Q: A glutamate on one of the target's strands lies between a tyrosine and a short loop, facing a nanobody. The target is an HTH LytTR-type domain-containing protein from Runella.

Target sequence: MTAFSSNSASHTLTILRGTVHLPITDIVRLEGSGNYTHFVLADGRKILTSKSIGFYESLLPDTFVRVNKQHLLNHHYIRAFDRYYVEMTDGFLAQVSRRKRTMVKVAVLS

Starting nanobody: QVQLQESGGGLVQAGGSLRLSCAASGSTFIIAVMGWYRQAPGKEREFVAGISLLGTTKYADSVKGRFTISRDNAKNTVYLQMNSLKPEDTAVYYCAVRPADGGGVSISDLGRSAYWGQGTQVTVSS

This is the structural model for those sequences.
């Protein structure tokens, strides 16, 4: 059984071979391109890594919702959505792939 | 593949109002973001306002509080209501539209690889 700590501010993801530590709350979304991933941060910075978006999907908590092949979104930063699109607080509009529509609807509404 | 038709430009006295429209027809894609840029003589084209499919808006600081962008998704038409016009607003206004390429797009990316209208002149006399 996994114990939950609902108020921890110290949960971080470590990237770039241990040189960068990102608080989960700073990560708005991940954008995949082949074997590379950009982390889009709340302060507007983008950090490029040499691992696929799927690699990070397996490491990040389920508050990150995969909406298409190229985008993994932090639920905290979702402003609006419909059946086909999810919009982030920074104005990024992501298209929900056909395969992901049911799962995304459940994840966003819970 | 999209055709953009702008309308509503013209000559107006300072303090007046104009409403620009841009209708998109023949689109082979869903228009995820729409907006307006402007270019005054001797200046670079600059962002004025943008609106996403789900209704998020952004404005240049110079027009906040005076201009309002809206869209009618059923008509694929974007509007720019321009109030309290100043001589500094004189420019050619260009409609721009863009799909969600690669699964996503933001208003910030609109001017990069947009489909552009031909422009409509707005002239504000003092």
């Amino acid at each position: 059984m996994t114990a939950f700590s609902s108020n921890s501010a110290s949960h971080t993801l470590t990237i770039l071979r241990g040189t960068v530590h990102l608080p989960i709350t700073d990560i708005v979304r991940l954008e995949g391109s082949g074997n590379y991933t950009h982390f889009v941060l709340a302060d507007g910075r983008k950090i490029l890594t040499s691992k696929s978006i799927g690699f990070y999907e397996s490491l990040l908590p389920d508050t990150f919702v995969r909406v298409n092949k190229q985008h993994l979104l932090n639920h905290h930063y979702i402003r609006a959505f419909d059946r086909y699109y999810v919009e982030m607080t920074d104005g990024f509009l992501a298209q929900v792939s056909r395969r992901k529509r049911t799962m995304v609807k459940v994840a966003v509404l819970s | 593949q999209v055709q953009l038709q702008e309308s509503g430009g013209g000559l107006v006295q300072a303090g007046g109002s104009l409403r620009l429209s841009c209708a998109a027809s023949g689109s082979t894609f869903i228009i995820a973001v729409m907006g307006w840029y402007r270019q005054a003589p001797g200046k670079e084209r600059e962002f004025v306002a943008g609106i996403s499919l789900l209704g998020t808006t952004k404005y240049a600081d110079s027009v906040k509080g005076r201009f309002t962008i809206s869209r009618d998704n059923a008509k694929n038409t974007v509007y720019l209501q321009m109030n309290s016009l100043k001589p500094e607003d004189t420019a050619v206004y260009y409609c721009a539209v863009r799909p969600a390429d690669g699964g996503g797009v933001s208003i910030s990316d609109l001017g990069r690889s947009a489909y552009w209208g031909q422009g409509t002149q707005v002239t504000v006399s003092s």

How does the binder sit there?

A: All structures and outcomes here are computed, not measured. With each chain numbered sequentially, the binder's CDR2 surrounds that glutamate, target E87, while CDR3 pairs with the target's backbone at L93 and Q95.

Q: The first candidate is V105S, in CDR3, where the valine makes a backbone hydrogen bond with target L93. What happens?

A: Predicted binding is weaker. Serine keeps that bond, so the contacts offer little explanation. Valine's preference for an extended backbone may matter.

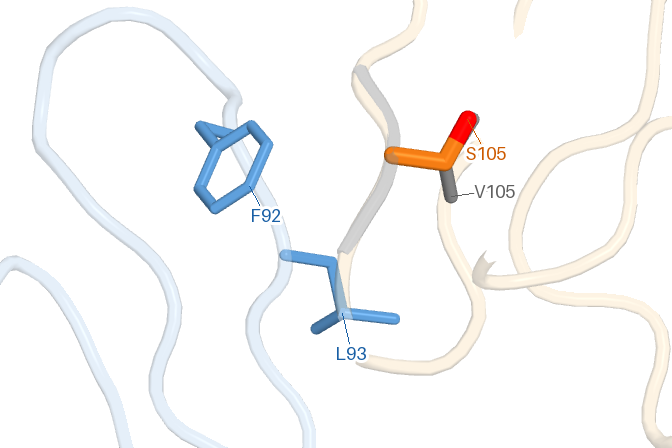
V105S beside target F92 and L93, with the old side chain gray, the new one orange and target residues blue. Only one of the repeated predictions is pictured each time, with dashes for its possible hydrogen bonds; some don't hold up in repeat predictions, and the text doesn't count them.

Q: What about T56Y in CDR2? The threonine hydrogen-bonds to target R79 and E87.

A: Predicted binding is much stronger, and this becomes the parent sequence. Y56 lies against target R79, E87, D90 and G91, with its backbone bonded to E87. The broad ring probably covers surface that threonine cannot reach.

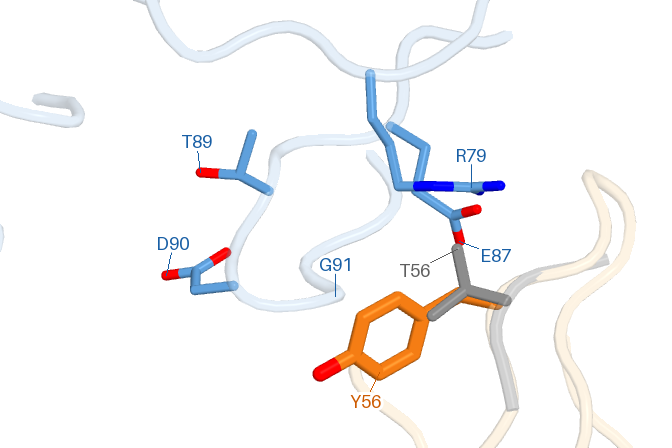
T56Y with target R79, E87, T89, D90 and G91.

Q: Next is S52L+V105S. In CDR2, S52 hydrogen-bonds to target E87, while V105 now rests against target L93 as well as pairing with its backbone.

A: The pair is predicted to be harmless but no help, and the parent stays. L52 contacts target E87, G91 and F92, and the backbone of binder L54 and G55 now bonds to E87. S105 loses the packing against L93, so a gain and a loss may cancel.

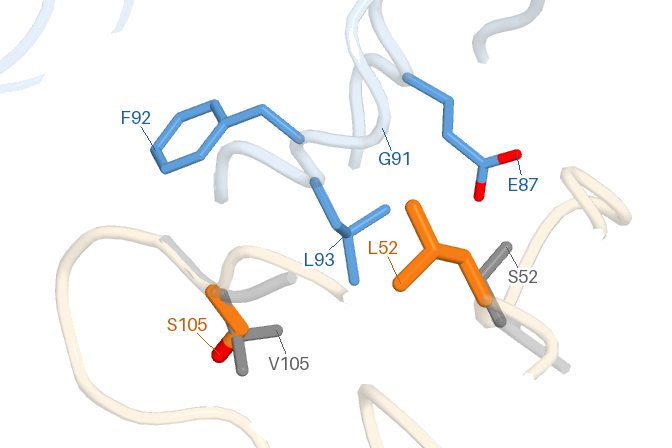
S52L+V105S with target E87, G91, F92 and L93.

Q: And G103L+S106R, both in CDR3? G103 bonds through its backbone to target N68 and Q95, and S106 grazes target G91 and F92.

A: Together they are predicted to be harmful. L103 touches target N68, K69 and Q70 but loses the N68 bond. R106 packs against target F92 and forms a salt bridge with E31, yet approaches the positive R29 and K46. Either the lost bond or repulsion could be responsible.

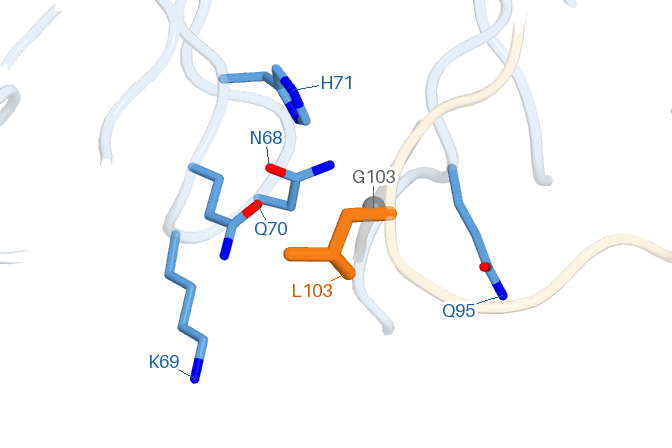
G103L with target N68, K69, Q70, H71 and Q95.

Q: What does V105S do alone in this parent, where valine has both backbone and side-chain contact with target L93?

A: It weakens predicted binding. The backbone bond survives but the packing goes, suggesting that a small polar group is a poor neighbour for that leucine. It also implies that S52L offsets a cost when the two are combined.

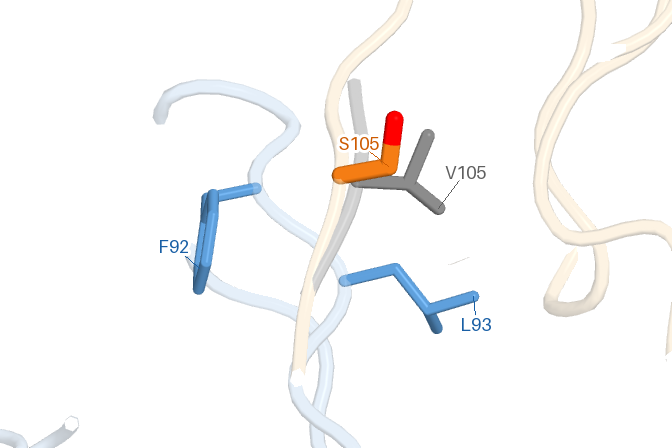
V105S next to target F92 and L93.

Q: Take L53D+L54Y in CDR2. L53 leans on target Y85. L54 sits among target A80, F81, Y85, E87 and L93, its backbone bonded to R79.

A: Predicted binding is far weaker, and the binder cannot be placed reliably, so its contacts are unknown. A negative charge near target D82 and E87 could be unfavorable, or tyrosine could crowd the space around position 54.

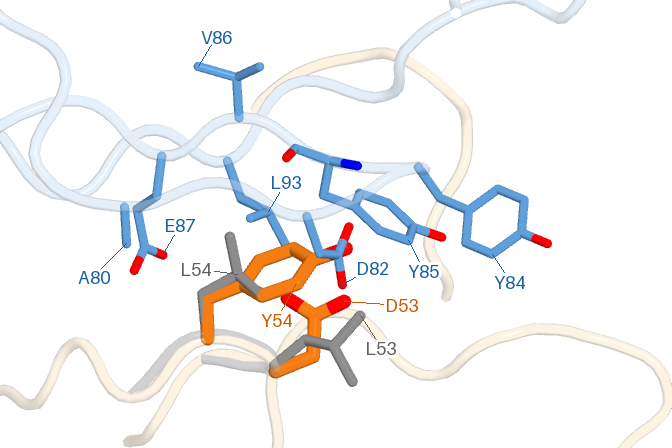
L53D+L54Y laid onto the parent's pose, with target A80, D82, Y84, Y85, V86, E87 and L93.

Q: How about L54F+Y56L? L54 occupies that same niche, and Y56 spans target R79, E87, D90 and G91.

A: This candidate is predicted to be very harmful. F54 keeps leucine's contacts and adds target D82, but L56 touches only R79, and binder G103 loses its bond to N68. Losing the tyrosine's coverage is a plausible cause, though F54 may contribute.

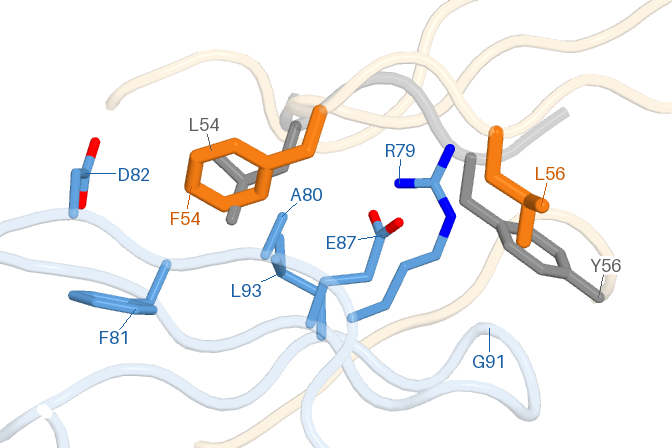
L54F+Y56L with target R79, A80, F81, D82, E87, G91 and L93.

Q: Then L53K+G104I? L53 contacts target Y85, and G104 in CDR3 only skims target H71, F92, L93 and A94.

A: Predicted binding falls sharply, with no dependable pose. Isoleucine may not fit where glycine passes so near the target, or lysine may be a poor substitute in a hydrophobic contact. The pair cannot separate these explanations.

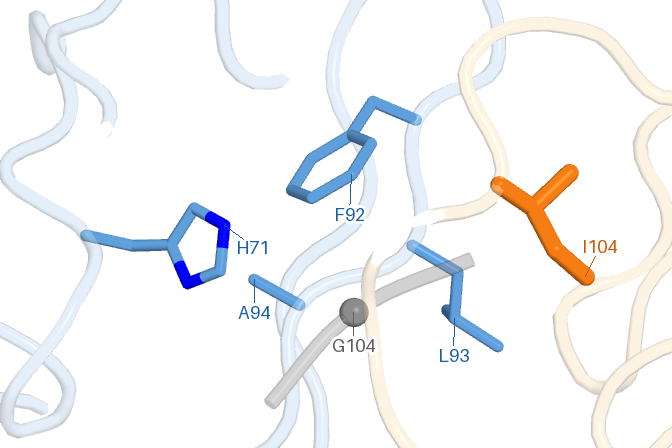
G104I superimposed on the parent's pose, with target H71, F92, L93 and A94.

Q: In CDR3, A100 lightly brushes target Y85 and Q95, as S106 does G91 and F92. What follows from A100G+S106D?

A: Much weaker predicted binding. Both new residues remain at the margins. Binder I107 gains a backbone bond to target G91, and Y56 loses contact with D90, which hardly explains so large a drop. Extra loop flexibility or the new charge might be involved.

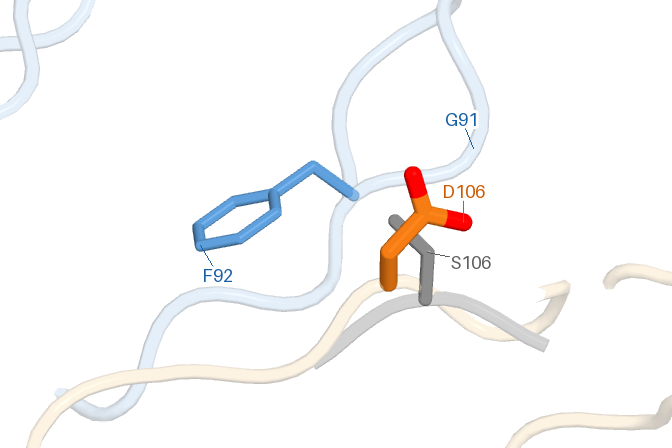
S106D near target G91 and F92.

Q: What of G102S, at a CDR3 glycine that scarcely reaches target Q70 and H71?

A: It is predicted to be harmless, with no gain, and is not kept. Serine stays just as peripheral, apparently with room to spare.

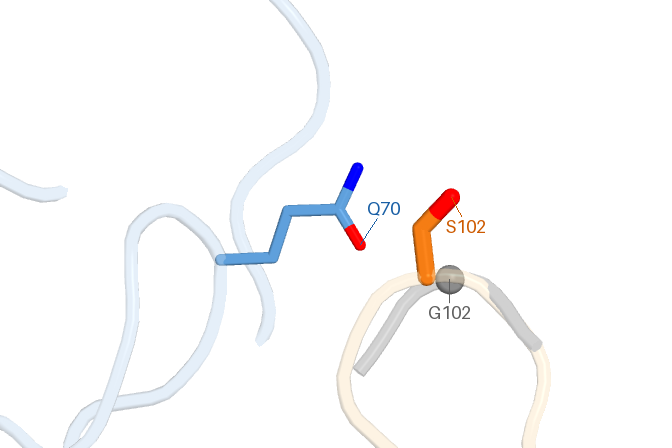
G102S near target Q70.

Q: And I30V in CDR1, where isoleucine makes only glancing contact with target Y85?

A: Predicted binding is about the same, so the parent stands. Valine settles against Y85, but this exchange of similar side chains seems to matter little.

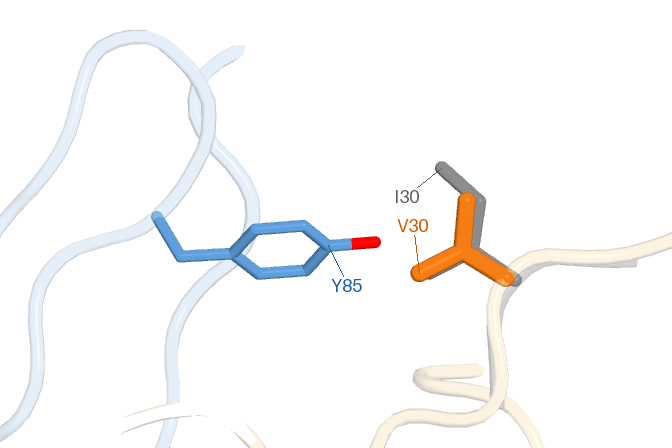
I30V beside target Y85.

Q: How does G103S fare, given the glycine's backbone bonds to target N68 and Q95?

A: The mutation is predicted to be harmful. Serine keeps the Q95 pairing and hydrogen-bonds to target Q70, but the N68 bond disappears, as it does with leucine. Binder Y56 also stops packing against E87. The new bond apparently fails to cover those losses.

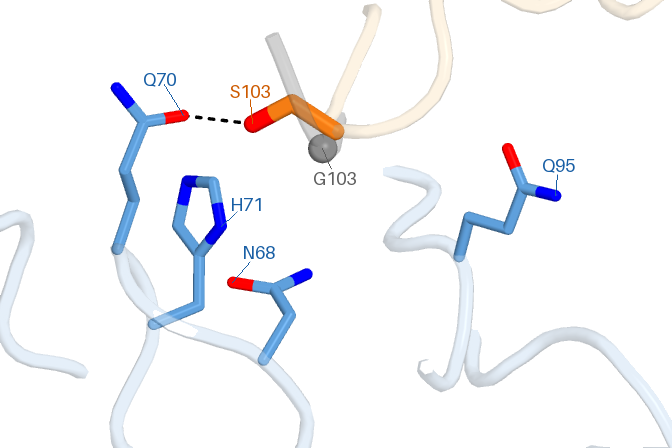
G103S with target N68, Q70, H71 and Q95.

Q: Now I30V+S52L. I30 is at the edge of target Y85, and S52 hydrogen-bonds to target E87.

A: The combination is predicted to be helpful and becomes the parent sequence. V30 meets Y85, and L52 nestles against target E87, G91, F92 and L93. The serine's bond is gone, but the backbone of binder L53 and L54 now bonds to E87. Since I30V alone changes little, leucine's hydrophobic packing probably supplies the gain, although S52L never appears alone.

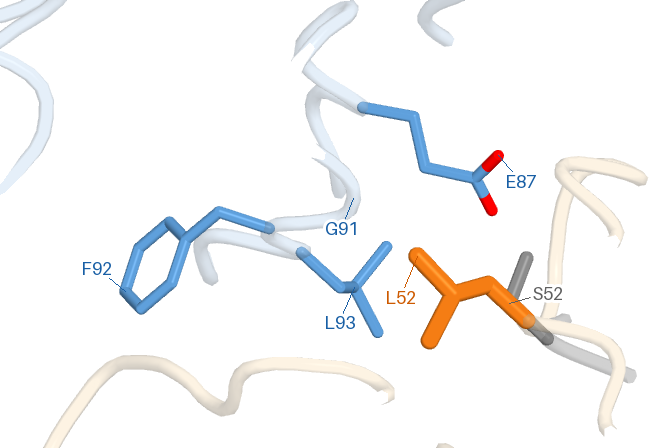
S52L with target E87, G91, F92 and L93.

Q: In this parent, G103 still bonds to target N68 and Q95. What does G103Q do?

A: Predicted binding is essentially unchanged, and glycine stays. Glutamine preserves both bonds, lies against target N68 and Q70, and hydrogen-bonds to the Q70 backbone. A side chain therefore seems tolerable here when the original bonds survive.

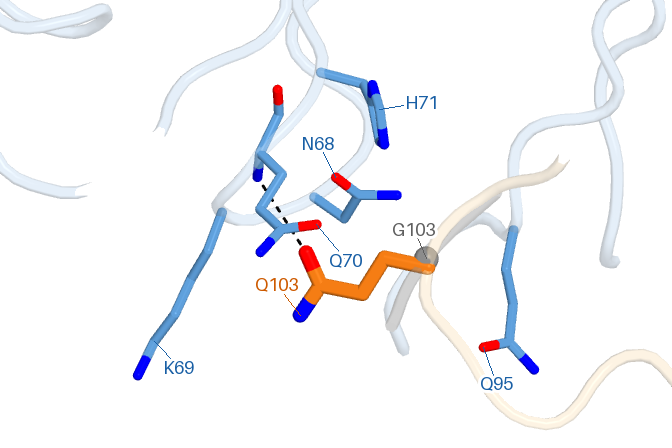
G103Q with target N68, K69, Q70, H71 and Q95.

Q: Consider Y56E+G103I. Y56 covers target R79, D90 and G91, with a backbone bond to E87, and G103 holds target N68 and Q95.

A: Predicted binding is weaker. E56 forms a salt bridge with R79 but leaves D90 and G91, and binder L54 loses its backbone bond to R79. I103 keeps glycine's bonds and touches target N68, Q70 and H71. The visible losses point toward position 56, without proving it.

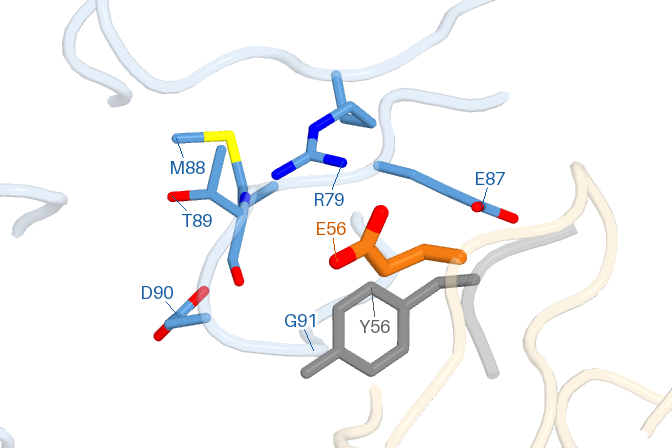
Y56E with target R79, E87, M88, T89, D90 and G91.

Q: And Y56E alone, replacing the ring that lies across target R79, D90 and G91?

A: That too is predicted to be harmful. The salt bridge forms, but contact with D90 and G91 and the bond from binder L54 to R79 are again lost. Glutamate also brings negative charge beside target E87. This mutation could account for the preceding result without G103I.

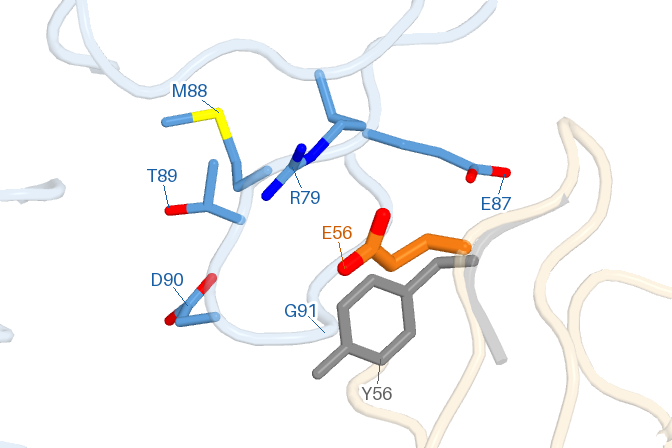
Y56E alone, among target R79, E87, M88, T89, D90 and G91.

Q: Which design is best overall?

A: I30V+S52L+T56Y, with a confidently modelled interface and far stronger predicted binding than the start.

Final sequence: QVQLQESGGGLVQAGGSLRLSCAASGSTFVIAVMGWYRQAPGKEREFVAGILLLGYTKYADSVKGRFTISRDNAKNTVYLQMNSLKPEDTAVYYCAVRPADGGGVSISDLGRSAYWGQGTQVTVSS

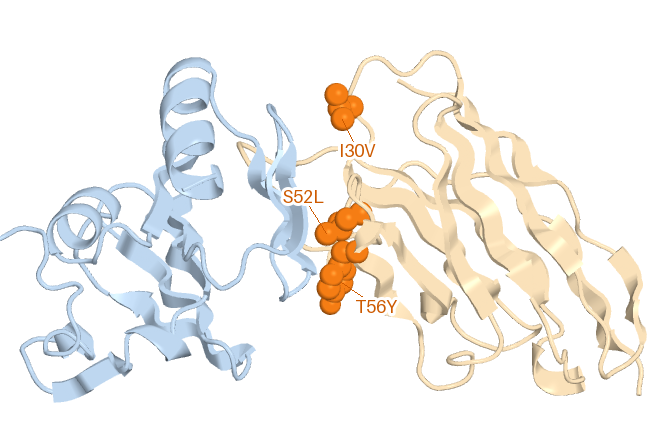
The final complex, with the target pale blue, the binder pale orange and side chains that differ from the start as orange spheres.

Q: What does this target want from a binder?

A: The predictions favor a CDR2 that offers backbone hydrogen bonds to target E87 and R79 and surrounds them with uncharged, well-fitting side chains. Tyrosine at binder position 56 is the clearest preference, covering target R79, D90 and G91. Leucine at 52 appears to suit the patch around target F92 and L93. Leucines at 53 and 54 contact target Y85 and are safest kept, though their replacements occur only in pairs.

In CDR3, they favor valine over serine at 105, alongside target L93, and a residue at 103, glycine or glutamine, that preserves the bonds to target N68 and Q95. Binder positions 30 and 102 tolerate small changes.

They disfavor glutamate at 56, despite its salt bridge, and serine at 103. Less certainly, because the evidence comes from paired mutations, they argue against charge at 53 or 106, aromatic rings at 54, bulk at 104 and glycine at 100.